Mutating a minibinder against phage tail protein E

The target was phage tail protein E, possibly just one domain of it, and the binder was a 63-residue minibinder. Every structure and binding change here was computed, and none was measured at the bench.

Target sequence: MNEAKQLQEDLGVNTVVKLKYPVRLATGQMLDQVTVRRLCVGDLRAVSHLTNEAEQELALFARMTGMIPEDLDCLDLVDWKQLQETFRRFTESDQNK

Starting binder: SSQRVADLRELKEIFKNQPENRKFLRKYLPAVIGLEVEEVTEEEEEEEDEKILEKLEELLEEQ

Predicted structure:
């Protein structure tokens, strides 16, 4: 059970986005890259009940990066756009054939 | 899966009925339903919306 679960997580597809402007996290650590997972239909459904676009994007980014909103608020706009483009690339892990 | 179908159905209803969420979904929904992601002008938004709805309906009909 645990070994199969661990292998499943190890085989997950993640994208590493290198930050142009490293950010100091709330913990005091410096972050110079962000690991993001692929965008799924469920991620969009989960944040679509919010009614403000900025809050929807912040919640989506938090889900995809594992970062807390306070840390995301410190990202440079250039890096925010990098994450946006990464999320918008066509990626389907459970496409309906 | 049945969860994917339920999520797609909910997203279709939100996109169709909630204009305040349409701008957000227009950005990200194409990538997850298999449409090419393009930058569209405000004048092109209605055509893009129709493409998104047609694809959602197509995916749901395959159920």
């Amino acid at each position: 059970m645990n070994e199969a679960k661990q292998l499943q997580e190890d085989l997950g597809v993640n994208t590493v986005v290198k930050l142009k402007y490293p950010v100091r996290l709330a913990t005091g650590q410096m972050l110079d890259q962000v690991t993001v997972r692929r965008l799924c239909v469920g991620d969009l459904r989960a944040v679509s009940h919010l009614t403000n676009e900025a809050e929807q994007e912040l919640a989506l980014f938090a889900r995809m990066t594992g970062m807390i909103p306070e840390d995301l608020d410190c990202l440079d706009l250039v890096d925010w756009k990098q994450l946006q483009e990464t999320f918008r690339r066509f990626t389907e892990s459970d496409q309906n054939k | 899966s049945s969860q994917r179908v339920a999520d797609l159905r909910e997203l279709k209803e939100i996109f169709k009925n909630q204009p305040e969420n349409r701008k957000f979904l227009r950005k990200y929904l194409p990538a997850v339903i298999g449409l090419e992601v393009e930058e569209v002008t405000e004048e092109e938004e209605e055509e893009e919306d129709e493409k998104i709805l047609e694809k959602l309906e197509e995916l749901l009909e395959e159920q």

The site was mostly helical, with nonpolar target residues (L39, V41, L44, L60) alongside charged ones (R45, E53, E57, R88). Binder helix 1 lay against the stretch from V41 to S48, while helix 2 covered L44, L60 and their neighbours. Each design was made from the template, meaning the best binder so far, and all mutations were in the binder.

Under R4Y, predicted interaction with the target was essentially unaffected. The helix 1 arginine had only grazed target V41. Tyrosine packed against it, but the closer contact brought no clear benefit, so the template stayed.

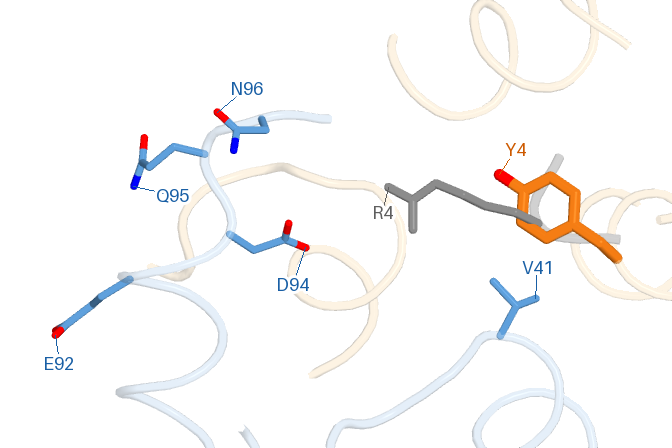
R4Y near target V41 and E92, with the old side chain gray, the new one orange and target residues blue. These views use one predicted model apiece and draw its polar contacts as dashes; some don't hold up in repeat predictions, and the text doesn't count them.

For K27R with V32I, the computed result was a loss relative to the template. On helix 2, arginine kept the salt bridges to target E53 and E57 but traded a backbone hydrogen bond to R88 for packing. Isoleucine touched the same target residues as valine. Neither mutation could be blamed alone, and both were dropped.

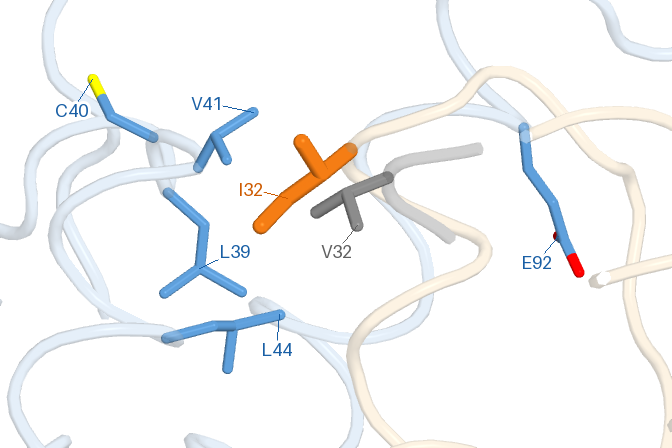
V32I with target L39, C40, V41 and L44.

The prediction for A31I was that it left binding about unchanged. Alanine had rested on target R88, and isoleucine also reached L39 and F87 and made a backbone hydrogen bond to T91. There seemed to be room for bulk here but little reward, so alanine stayed.

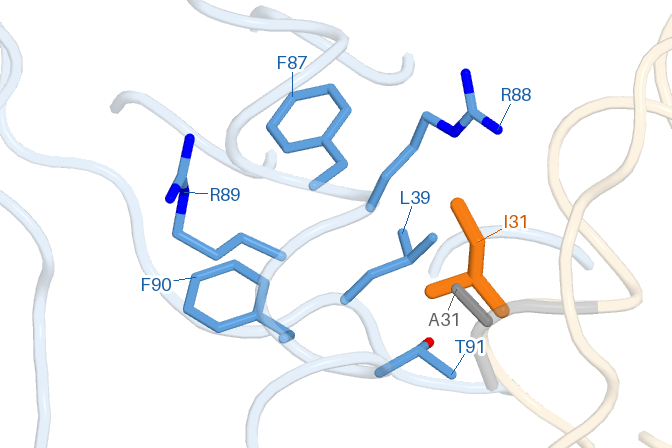
A31I with target L39, F87, R88 and T91.

With Y28R and V37W, the modelled interface became far weaker. Binder Y28 had lain among target L39, L44, L60 and F87 and hydrogen bonded to E57, while V37, in a binder loop, only brushed R88. The discarded design could not be placed reliably. A charge in that greasy patch was a plausible cause, though the tryptophan may have contributed.

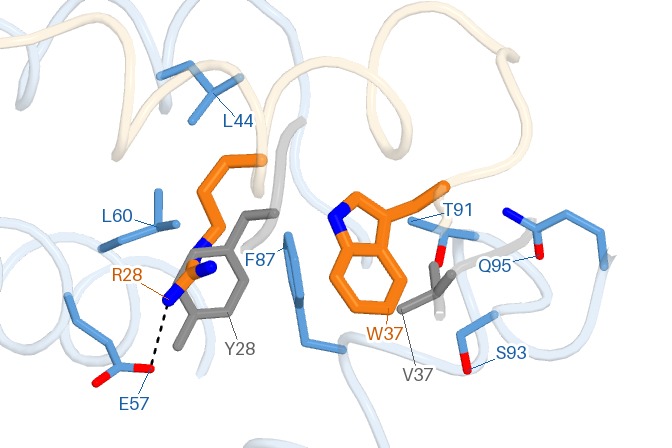
Y28R and V37W with target L44, E57, L60, F87 and T91.

Under N21Q, interaction with the target was predicted to be favoured. Glutamine kept this helix 2 position's hydrogen bond to target Q56 and added others to the backbone of S48 and L50. Its extra methylene probably let the amide reach that loop. This design became the template.

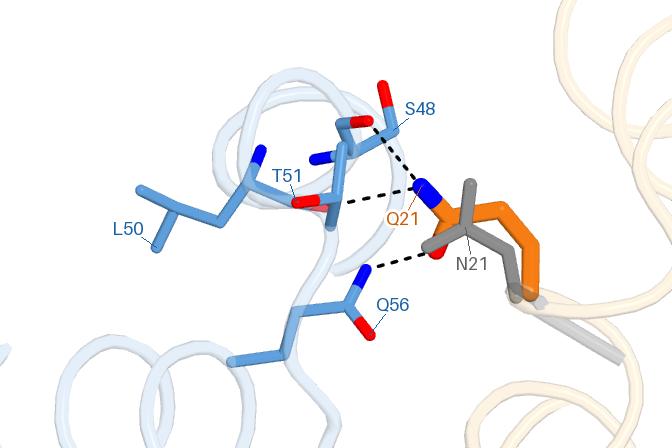
N21Q with target S48, L50, T51 and Q56.

For D7M, computed binding fell below the template's. Methionine still lay against target R45 but could not replace aspartate's salt bridge. Binder E10 picked up a bridge to R45, apparently without making up the difference, and D7 was retained.

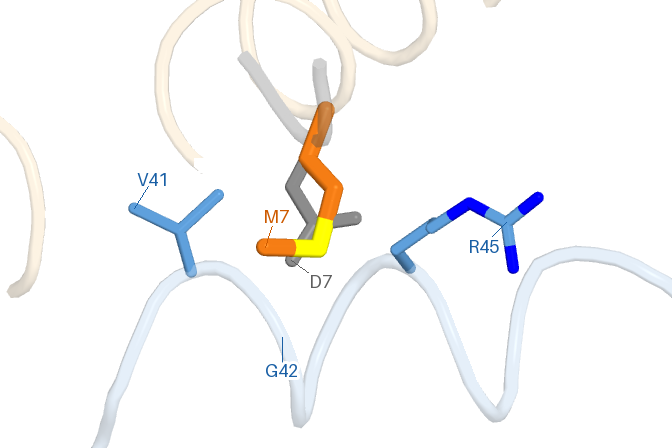
D7M with target V41, G42 and R45.

E10S was predicted to weaken binding. Serine kept glutamate's contact with target R45 and added a hydrogen bond, so the local contacts did not explain the loss. Helix 2 contacts also shifted, with binder Y28 leaving target L39 and L44 and meeting F61. The mutation was not kept.

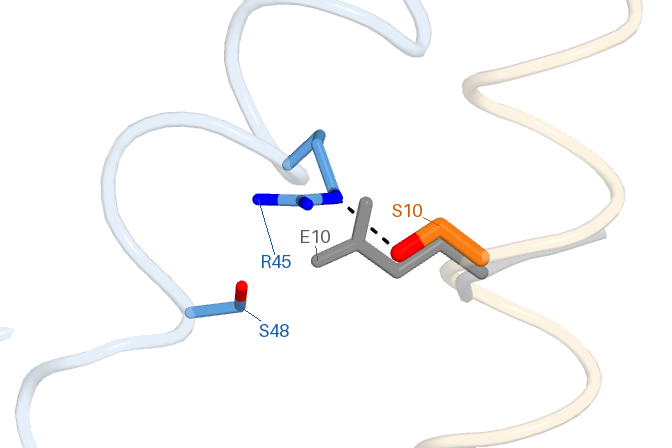
E10S with target R45 and S48.

Under Y28F, the modelled interface became far weaker. The ring still sat among target L39, L44 and L60, but the template's hydrogen bonds to E57 and Q84 were gone, and binder F24 lost contact with L60. Since only a hydroxyl had been removed, that group probably held the ring in position. Tyrosine stayed.

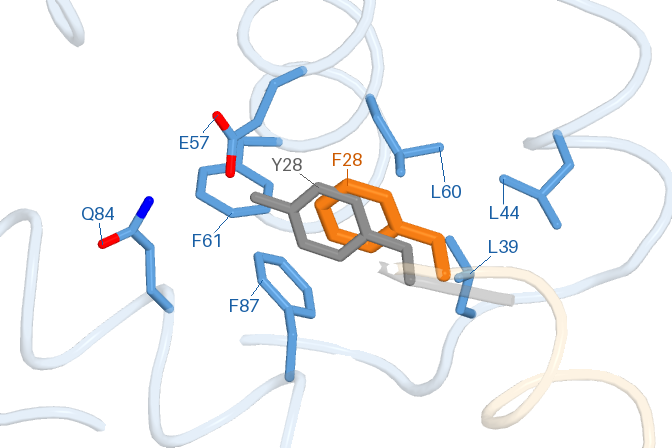
Y28F with target L44, E57, L60, F61 and Q84.

With E10A and E36P together, predicted interaction was favoured. Alanine still touched target R45, and proline gave a binder loop position with no consistent partner a contact with target Q95. The gain came despite binder K27 losing its bridge to E53. Alanine suits a helix better than serine does, and proline can stiffen a loop, but neither mutation was tested alone. Both entered the template.

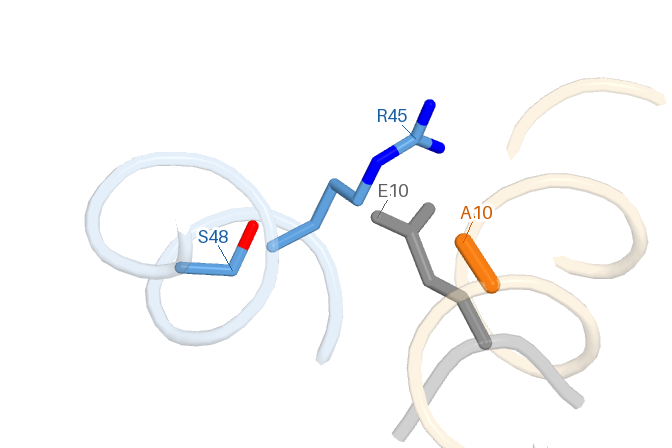
E10A with target R45 and S48.

For F24Q, the computed result was a large loss against the template. Phenylalanine on helix 2 had spanned target L44, V47 and L60 as well as E53, Q56 and E57. Glutamine touched only T51 and E53, hydrogen bonding to the T51 backbone. That was apparently a poor exchange for covering the nonpolar patch, and F24 remained.

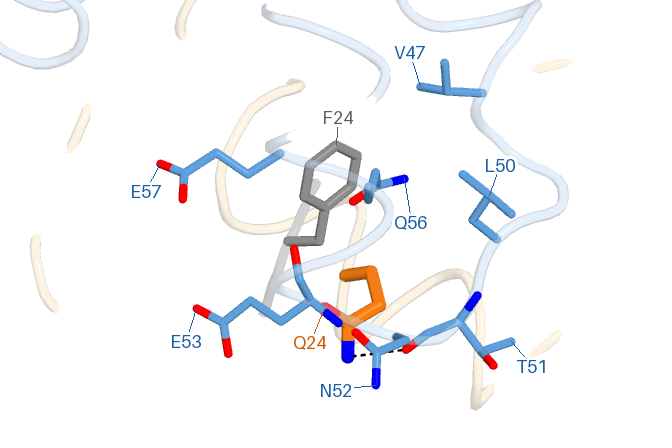
F24Q with target V47, T51, E53 and Q56.

L25Y was predicted to strengthen binding. Leucine had made no lasting contact from this helix 2 position, whereas tyrosine lay against target L44 and S48 and hydrogen bonded to the backbone of both. A longer side chain with a polar tip seemed to bridge the gap, and it was carried forward.

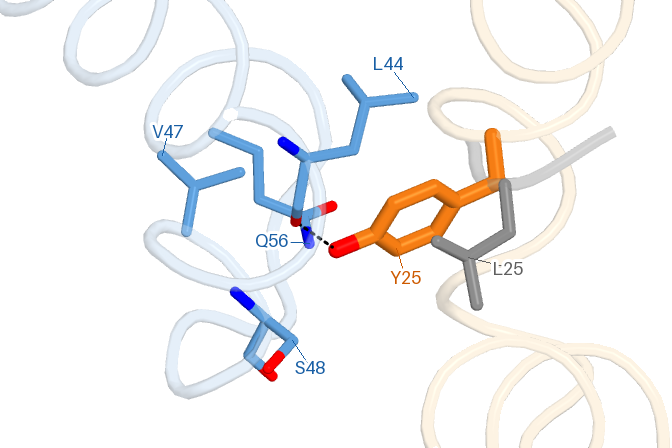
L25Y with target L44, V47, S48 and Q56.

Under I14K, the modelled interface became neither clearly stronger nor weaker. Isoleucine on helix 1 had hardly reached target S48, while lysine packed there and bonded to its backbone. Binder Y25 meanwhile lost its hold on target L44, so the effects may have cancelled. The template was unchanged.

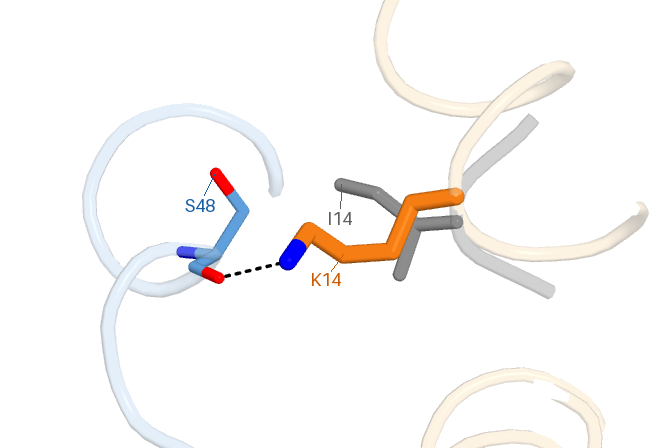
I14K with target S48.

With R4D, predicted interaction was about the same. Aspartate, like arginine, only skimmed target V41. Neither an aromatic ring nor a reversed charge had mattered much here, suggesting a peripheral position, and R4 stayed.

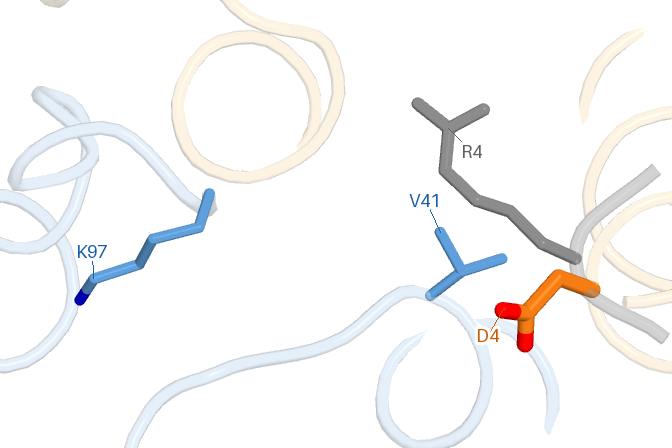
R4D with target V41 and K97.

For D7W, computed binding fell far below the template's, and the design was dropped. No reliable binding arrangement emerged, so new contacts could not be read. Like methionine, tryptophan removed the charge that paired with target R45, and its bulk may have added to the cost.

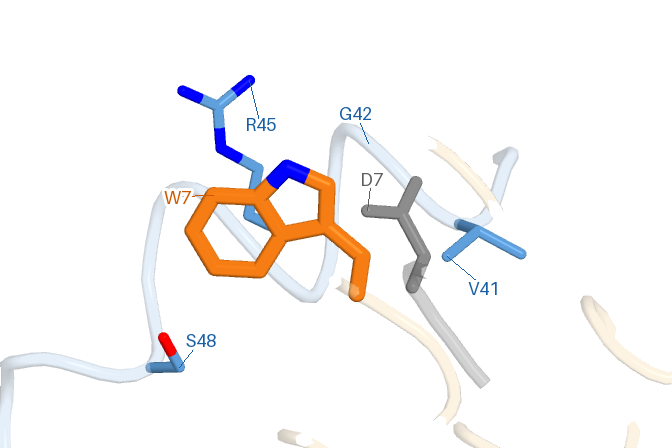
D7W with target V41, G42, R45 and S48.

D7Y with Y25W was predicted to weaken binding greatly, and the binder's placement was uncertain. The pair removed both the acid facing target R45 and the hydroxyl near the L44 and S48 backbone. Earlier results made position 7 a suspect, but Y25W could not be judged separately. Neither was kept.

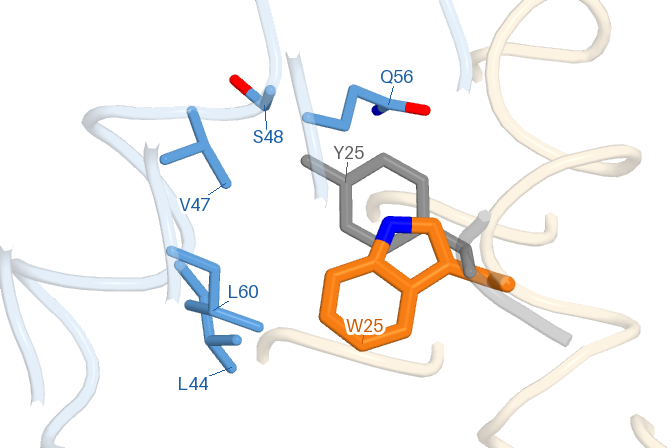
Y25W with target L44, V47, S48 and Q56.

Under L8V, the modelled interface stayed about as strong. The shorter side chain drew back from target V41, and binder D7 gained a contact there. Binder Y25 lost its hydrogen bonds to the target backbone while Q21 gained one to T51, so those Y25 bonds appeared dispensable in this setting. L8 was retained.

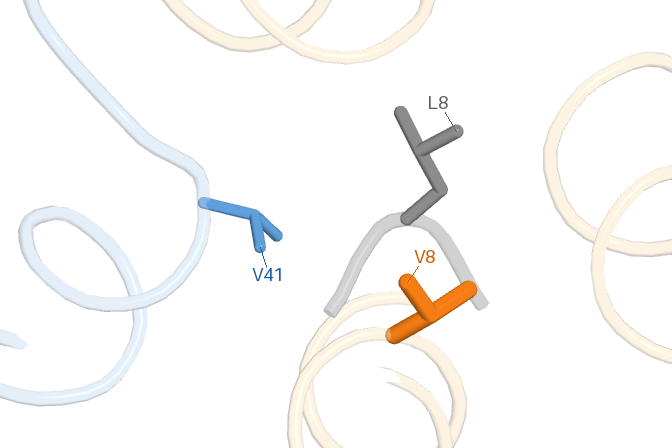
L8V with target V41.

The best design overall carried E10A, N21Q, L25Y and E36P. It was predicted to bind far better than the starting binder, with a confidently modelled interface.

Final binder: SSQRVADLRALKEIFKNQPEQRKFYRKYLPAVIGLPVEEVTEEEEEEEDEKILEKLEELLEEQ

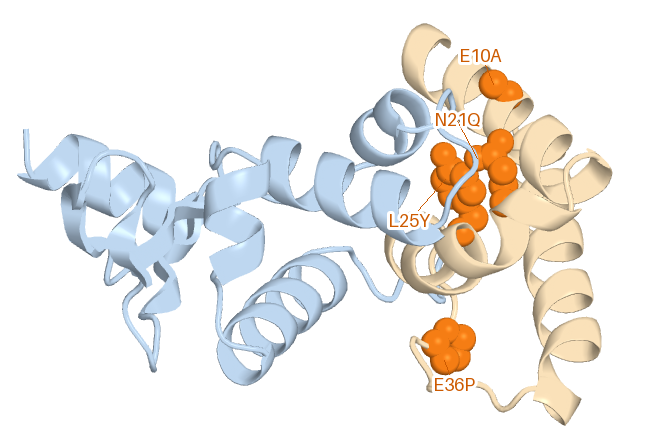
The final complex, with the target pale blue, the binder pale orange and side chains that differ from the start as orange spheres.

The predictions favoured an aromatic core on binder helix 2, with F24 over target L44, V47 and L60, and Y28 offering both a ring for the nonpolar patch and a hydroxyl for E57 and Q84. Glutamine at 21 and tyrosine at 25 were preferred, probably because they reached the target surface around S48. Binder K23 and K27 supplied positive charge opposite target E53 and E57, and V32 covered L39 to V41, though none of these three was mutated alone.

On helix 1, the predictions favoured aspartate at 7, opposite target R45, and alanine at 10 when paired with proline at loop position 36. Binder positions 4, 8, 14 and 31 tolerated the mutations tried, with no clear gain even where contacts were added. The changes to avoid were an uncharged, bulky residue at 7, serine at 10, a polar replacement for the ring at 24, loss of the tyrosine at 28, and K27R combined with V32I.